Engineer: The target is the bacterial protein YyaQ, and the site is a mostly helical surface mixing acidic and hydrophobic residues.

Target sequence: MNVAANKIGLPSGDEINIVNLKAKPEEIGSLRRIKGIYSAYHMDKEHWISVHLGEIEEALLWELVDESFYLTVKK

The starting binder is an antibody Fv: VH: EVKLEESGGGLVQPGGSMKLSCVASRFPLGLLTMNWVRQSPEKGLEWVAQINKKSYGSATHYAESVKGRFTISRDDSKSSVYLQMNNLRAEDTGIYYCTGGGVFNWGQGTLVTVSA VL: DIVMTQAAPSVPVTPGESVSISCRSSKSLLDPMGFNALYWFLQRPGQSPQLLIYRASLRRSGVPDRFSGSGSGTAFTLRISRVEAEDVGVYYCMQSEEFPHTFGAGTKLELK

The predicted pose of the binder on its target:
Amino acid sequence: MNVAANKIGLPSGDEINIVNLKAKPEEIGSLRRIKGIYSAYHMDKEHWISVHLGEIEEALLWELVDESFYLTVKK
Amino acid sequence: EVKLEESGGGLVQPGGSMKLSCVASRFPLGLLTMNWVRQSPEKGLEWVAQINKKSYGSATHYAESVKGRFTISRDDSKSSVYLQMNNLRAEDTGIYYCTGGGVFNWGQGTLVTVSA
Amino acid sequence: DIVMTQAAPSVPVTPGESVSISCRSSKSLLDPMGFNALYWFLQRPGQSPQLLIYRASLRRSGVPDRFSGSGSGTAFTLRISRVEAEDVGVYYCMQSEEFPHTFGAGTKLELK
């Protein structure tokens, strides 16, 4: 999805592409300290993160996607 | 972006032991799946071991040819992955690469030579 | 173990031509998410392998768009359009669907 960067707390009004991914609640604090990972936009912030596709390290993105798939499918 | 550097290779006799290290540039390594892959002229590229990301309990997996002899481990506070190699054999000779984010990033490799 | 076969050990090419490199697997590489666990690497002389394509068709950031991957299941192709001198090296496919992860024997791209 495409949103203005300041909607997720970045210092710019530029449009950015994000994806919301499910994450383990105990990891979200640590994840949000990484460039490209932010508090969830329009999702439960205790179980979701917003990932900036333009900033995130590509290998890390896919690690997070795989994690989100497991958390979503396995309930 | 993620920069990996292997070290610890060298010459060792059959039956000997060696520990390889892989250091990543400042990145939360615990979020990444890491591997060791080796290369020799005779066998080409050969996956050796994997240690999963921290959220999966850092689960380990090994090629059958190294099970019981090699141990992969990680120390995320030092941004490092290790390969402890015991009871080395001639067929373990090769260049050993550390890979990060699965196989997205590769180090330059460190040469291990097992020779009498 | 899944056997990865690259039938051509080498492919000669003239700069500016397009080439395709084939890889077959002994089992389907399609995972539960619908992606193929198939990777393409280039190893230039004297260098470590570098990832070009992952999940069969996704180009790694920074890889020129003249590289593309296609295929699904057990048959995969790496296409290189407008080959340049810097593309010389050995191309490997790899699967990560099952342990042990396995590589093809490589296909050497040679000029002329």
């Amino acid at each position: 999805m495409n949103v203005a960067a300041n909607k997720i707390g970045l210092p710019s009004g530029d449009e950015i592409n994000i994806v919301n991914l499910k994450a383990k609640p105990e990891e979200i604090g640590s994840l949000r300290r990484i460039k490209g990972i932010y508090s969830a936009y329009h999702m439960d912030k205790e179980h979701w993160i917003s990932v900036h596709l333009g900033e995130i390290e590509e290998a890390l993105l896919w690690e997070l996607v795989d994690e989100s798939f497991y958390l979503t499918v396995k309930k | 972006e993620v920069k990996l550097e292997e070290s610890g290779g060298g010459l060792v006799q059959p039956g000997g032991s060696m520990k390889l290290s892989c250091v990543a540039s400042r990145f939360p390594l615990g979020l990444l799946t890491m591997n060791w892959v080796r290369q020799s002229p005779e066998k080409g590229l050969e996956w050796v071991a994997q240690i999963n990301k921290k959220s999966y309990g850092s689960a380990t997996h090994y090629a059958e040819s190294v099970k019981g002899r090699f141990t992969i481990s990680r120390d995320d506070s030092k941004s490092s992955v290790y390969l402890q190699m015991n009871n080395l054999r001639a067929e373990d000779t090769g260049i050993y690469y550390c890979t990060g984010g699965g196989v997205f990033n590769w180090g330059q490799g460190t040469l291990v030579t097992v020779s009498a | 173990d899944i056997v990865m076969t690259q039938a051509a050990p080498s492919v000669p090419v003239t700069p500016g031509e397009s080439v395709s490199i084939s890889c077959r697997s002994s089992k389907s590489l399609l995972d539960p998410m619908g992606f193929n666990a198939l990777y393409w690497f280039l190893q230039r002389p004297g260098q470590s392998p570098q990832l070009l394509i992952y999940r069969a068709s996704l180009r790694r950031s920074g890889v020129p768009d003249r590289f593309s991957g296609s295929g699904s299941g057990t048959a995969f192709t790496l296409r290189i359009s407008r080959v340049e001198a810097e593309d010389v090296g050995v191309y490997y496919c790899m699967q990560s669907e099952e342990f042990p992860h396995t590589f093809g024997a490589g296909t050497k791209l040679e000029l002329k």

How do they meet?

Analyst: All structures and binding effects here come from prediction, not laboratory measurement. HC and LC mark the binder's heavy and light chains, each numbered sequentially rather than by an antibody scheme.

HC F27, L31 and L32 gather around target L60, while HC T33 and K53 bond to target E63. LC F35, Y54, R55 and L58 surround target W62.

Engineer: If HC K53→Y / LC Y54→K went in, would the complex be more or less stable?

Analyst: Less stable, by prediction, so the start remains the parent. HC K53, in CDR-H2, forms salt bridges with target E63 and E67, and framework LC Y54 hydrogen-bonds to target E58 and W62. Losing those bonds may be the cost, but the mutant cannot be placed reliably.

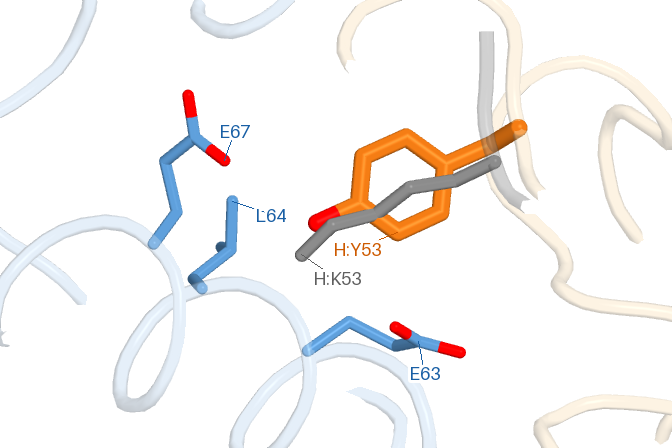
HC K53→Y laid onto the parent's pose near target E63 and E67, with the old side chain gray, the new one orange and target residues blue. These views use one predicted model apiece and draw its polar contacts as dashes; the text counts only contacts that most of the models share.

Engineer: Does HC L31→F improve or worsen binding?

Analyst: It improves predicted binding, and this mutant becomes the parent. In CDR-H1, leucine touches target I34 and L60, whereas phenylalanine spreads across target E27, S30, L31 and I34. The broader ring probably covers that helix better. HC S55 also gains contacts with target K24 and E27.

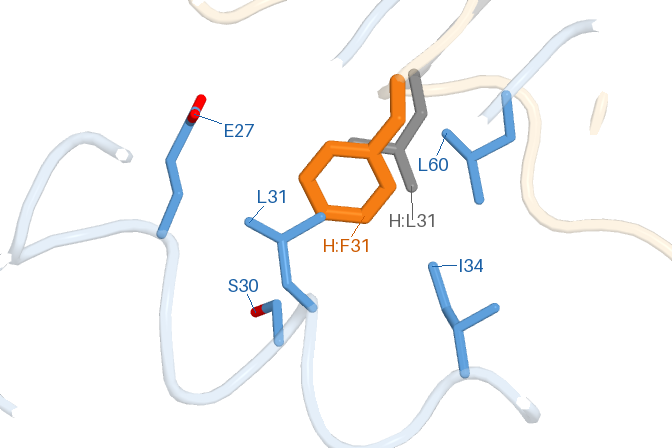
HC L31→F with target E27, S30, L31, I34 and L60.

Engineer: Can HC F31→L / HC F104→L out-bind the parent?

Analyst: No, it is predicted to fall far short. It undoes the previous gain and removes the CDR-H3 ring resting against target E58 and A59. Smaller side chains may leave gaps, though there is no dependable structure to confirm that.

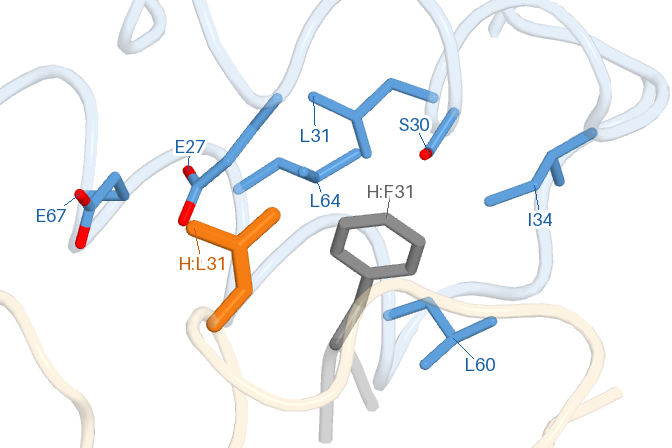
HC F31→L with target E27, S30, L31 and I34.

Engineer: Classify LC Y54→H / LC S61→K: enhancing, neutral or detrimental?

Analyst: Enhancing, as modelled, and both edits carry forward. Histidine stays against target W62 but gives up tyrosine's hydrogen bonds and its contact with target E58. LC 61, in CDR-L2, keeps its backbone bond to E58, where a nearby positive charge may help. HC L32 and G102 now engage target E63, and HC F104 reaches target W62. Neither edit can take sole credit.

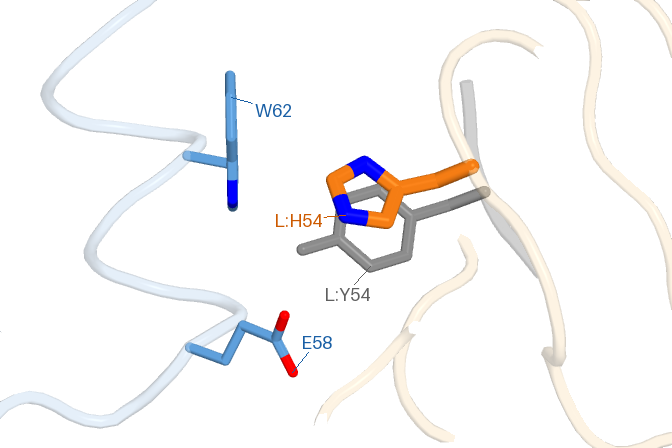
LC Y54→H with target E58 and W62.

Engineer: What's the verdict on HC L32→R / LC H54→Q?

Analyst: Unfavourable, with much weaker predicted binding. Arginine keeps leucine's contacts with target L60 and E63 and adds a salt bridge to target E57, while glutamine still meets target W62. However, HC F27 loses L60 and HC T33 loses a hydrogen bond to E63. Disturbing those neighbours may outweigh the new bridge.

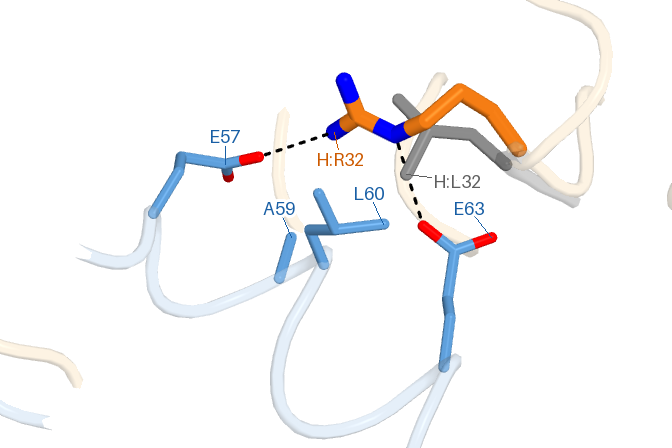
HC L32→R with target E57, L60 and E63.

Engineer: Would HC F31→L / LC K61→S / LC E97→R make the complex more or less stable?

Analyst: Less stable in the model. Leucine holds target L31 and L60 but lets go of target S30 and I34, a plausible cause. LC 61 retains its backbone bond, and LC 97, in CDR-L3, has no lasting contact either way.

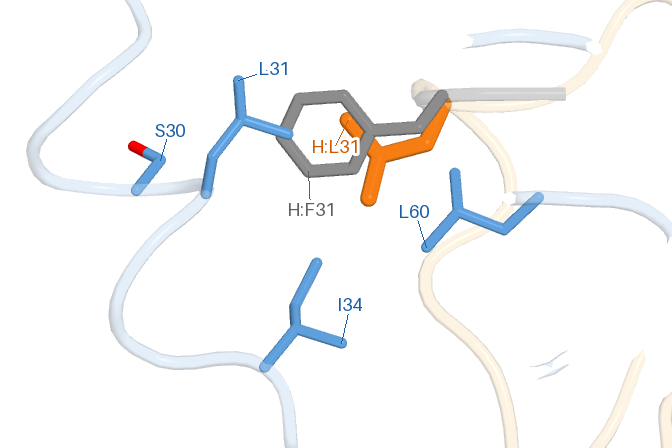
HC F31→L with target S30, L31, I34 and L60.

Engineer: Can you tell me whether LC L58→I improves or worsens binding?

Analyst: Neither; the prediction looks neutral, so the parent stays. Both side chains lie against target W62 from CDR-L2, and their similar size and hydrophobicity probably make them interchangeable.

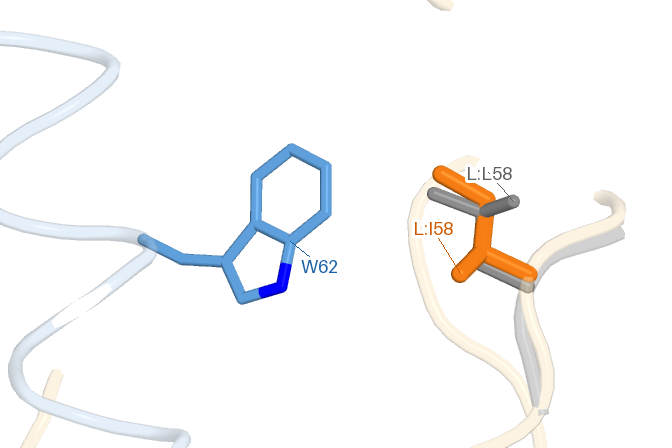
LC L58→I with target W62.

Engineer: Can HC G101→R / LC L58→V out-bind the parent?

Analyst: No, its computed binding is far weaker. The CDR-H3 glycine only grazes target A59 and E63. Arginine presses against them and target W62, and bridges to target D66, but neighbouring HC G102 loses its backbone bond to E63. The shorter valine also nearly loses W62. Either loss could matter.

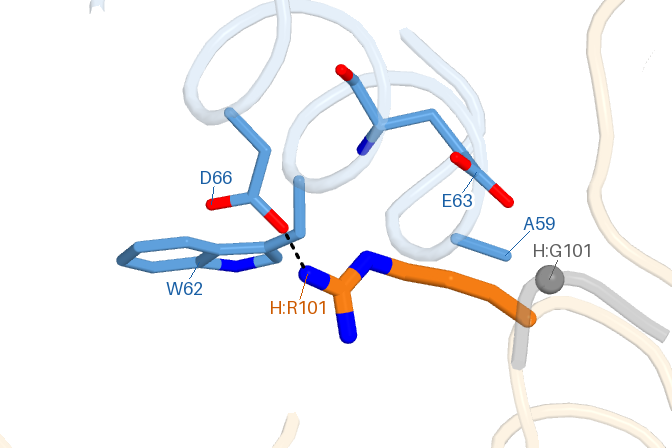
HC G101→R with target A59, W62, E63 and D66.

Engineer: How would you classify HC L32→E / LC F35→M?

Analyst: Strongly detrimental, by prediction. Glutamate still touches target L60 but brings negative charge close to target E57 and E63, which probably repel it. In CDR-L1, methionine loses the ring's contact with target W62.

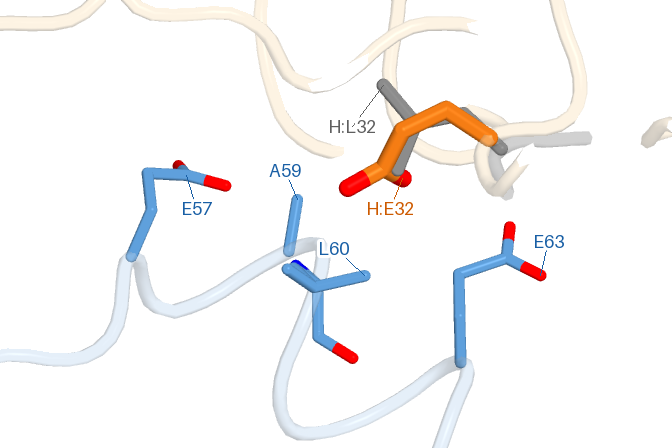
HC L32→E with target E57, L60 and E63.

Engineer: What's the verdict on HC T33→N / HC G102→I / LC R60→N?

Analyst: Unfavourable, with much weaker binding expected. In CDR-H1, asparagine loses threonine's side-chain and backbone bonds to target E63. Isoleucine keeps glycine's backbone bond and adds contact with target W62, E63 and D66, while LC 60 loses a faint touch on target E58. The broken E63 bonds are a likely cause, though not isolated.

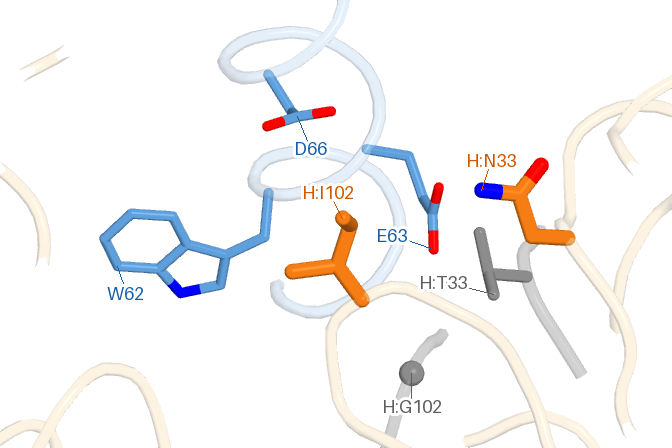
HC G102→I / HC T33→N with target W62, E63 and D66.

Engineer: With HC G30→R / HC S58→Y, is the complex more or less stable?

Analyst: More stable, as computed, making this the new parent. Neither original residue has a consistent target contact. Arginine reaches from CDR-H1 to form a salt bridge with target E27 and a hydrogen bond with target S30, while the CDR-H2 tyrosine stays unengaged. That suggests arginine helps, but no mutant separates the edits.

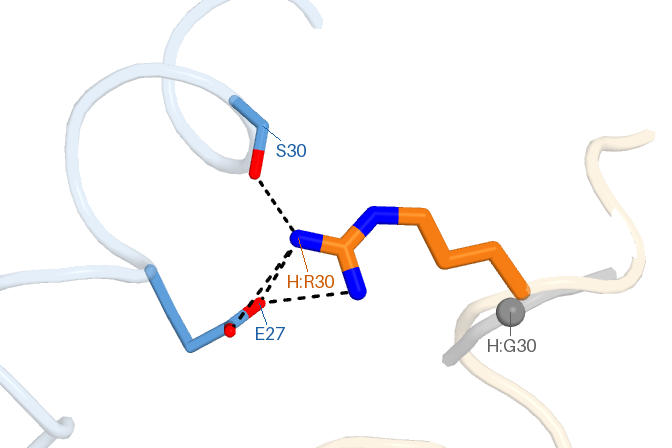
HC G30→R with target E27 and S30.

Engineer: Does HC G101→S improve or worsen binding?

Analyst: It greatly worsens predicted binding. Serine sits more firmly against target A59, yet HC R30 loses its bond to target S30 and HC F31 leaves target L60. Glycine's tiny size or backbone freedom may be needed to seat the loops.

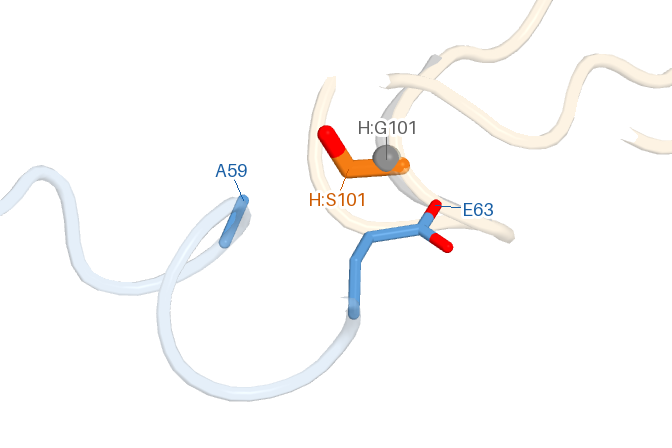
HC G101→S with target A59 and E63.

Engineer: Can HC F31→P / HC T33→R / LC L58→I out-bind the parent?

Analyst: Yes, it is predicted to, and all three edits carry forward. Arginine keeps threonine's backbone bond to target E63 and forms salt bridges with target E63 and D66, while HC K53 trades E63 for target E27. Proline retains only target L60 of the ring's contacts, but HC P28 picks up target I34 and HC L32 regains L60. Isoleucine still meets target W62 and looks neutral alone, so the gain probably lies with the HC edits.

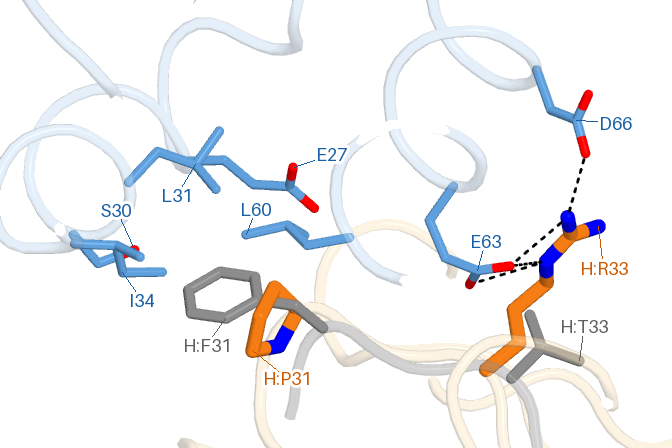
HC F31→P / HC T33→R with target I34, L60, E63 and D66.

Engineer: Is HC G101→V / LC F35→M enhancing, neutral or detrimental?

Analyst: Detrimental in the model. Valine leans on target A59 and E63, and HC G102 again loses its backbone bond, perhaps through crowding. Methionine reaches target W62, which LC F35 no longer holds in this parent, but that apparently cannot compensate.

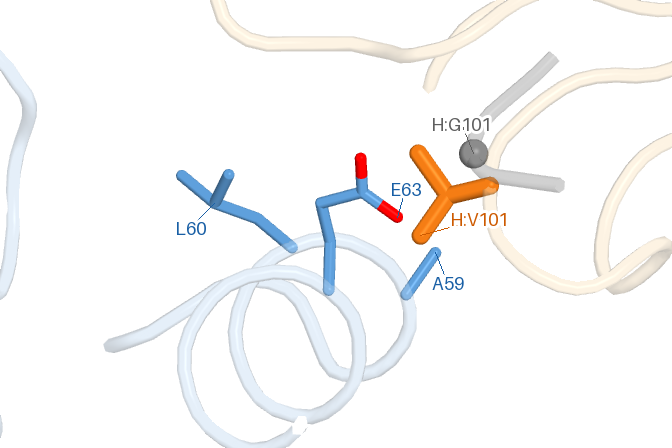
HC G101→V with target A59, L60 and E63.

Engineer: And the verdict on HC K53→R / HC G101→R?

Analyst: Unfavourable, with far weaker predicted binding. HC R53 keeps lysine's bridges to target E27 and E67 and adds target E63, while HC R101 bridges to target E63 and D66. But HC R33 loses D66, and HC G102 loses its backbone bond. The added arginines may compete for acids that already have partners.

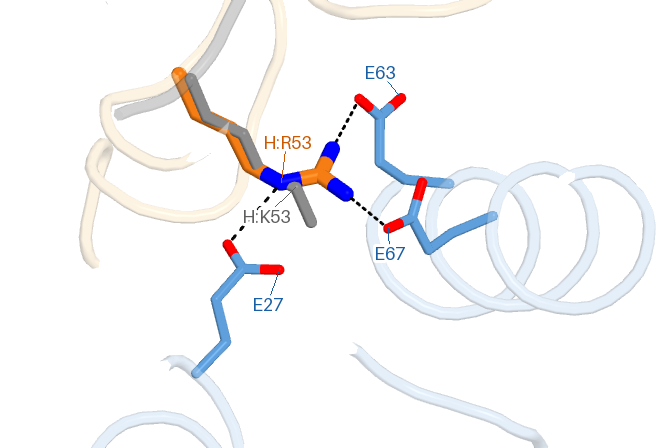
HC K53→R with target E27, E63 and E67.

Engineer: Which design is best overall?

Analyst: The one carrying HC G30→R / HC L31→P / HC T33→R / HC S58→Y / LC Y54→H / LC L58→I / LC S61→K. Its interface is confidently modelled, and its predicted binding is far better than the start's.

Its sequence: VH: EVKLEESGGGLVQPGGSMKLSCVASRFPLRPLRMNWVRQSPEKGLEWVAQINKKSYGYATHYAESVKGRFTISRDDSKSSVYLQMNNLRAEDTGIYYCTGGGVFNWGQGTLVTVSA VL: DIVMTQAAPSVPVTPGESVSISCRSSKSLLDPMGFNALYWFLQRPGQSPQLLIHRASIRRKGVPDRFSGSGSGTAFTLRISRVEAEDVGVYYCMQSEEFPHTFGAGTKLELK

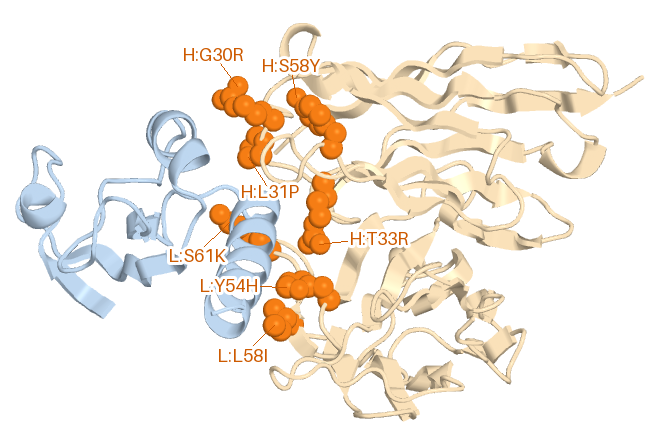
The whole final complex, with the target pale blue, the binder pale orange and side chains that differ from the start as orange spheres.

Engineer: So what does this target want from a binder?

Analyst: The predictions favour well-placed positive charges: HC R33 facing target E63 and D66, HC K53 facing target E27 and E67, and LC R55 facing D66. HC R30 is less certain, since it ends up near the like-charged target R33 without a steady bridge.

They also favour hydrophobic cover, with HC F27, P28, P31 and L32 over the patch formed by target I34 and L60. At HC 31, phenylalanine beats leucine, while proline is seen only alongside other edits. Target W62 suits the rings of HC F104 and LC H54, with leucine or isoleucine at LC 58.

Finally, they favour keeping glycine at HC 101 and the backbone bonds from HC 33 and 102 to target E63. They argue against either charge at HC 32, though both come paired with other edits, and against new salt bridges that displace existing contacts.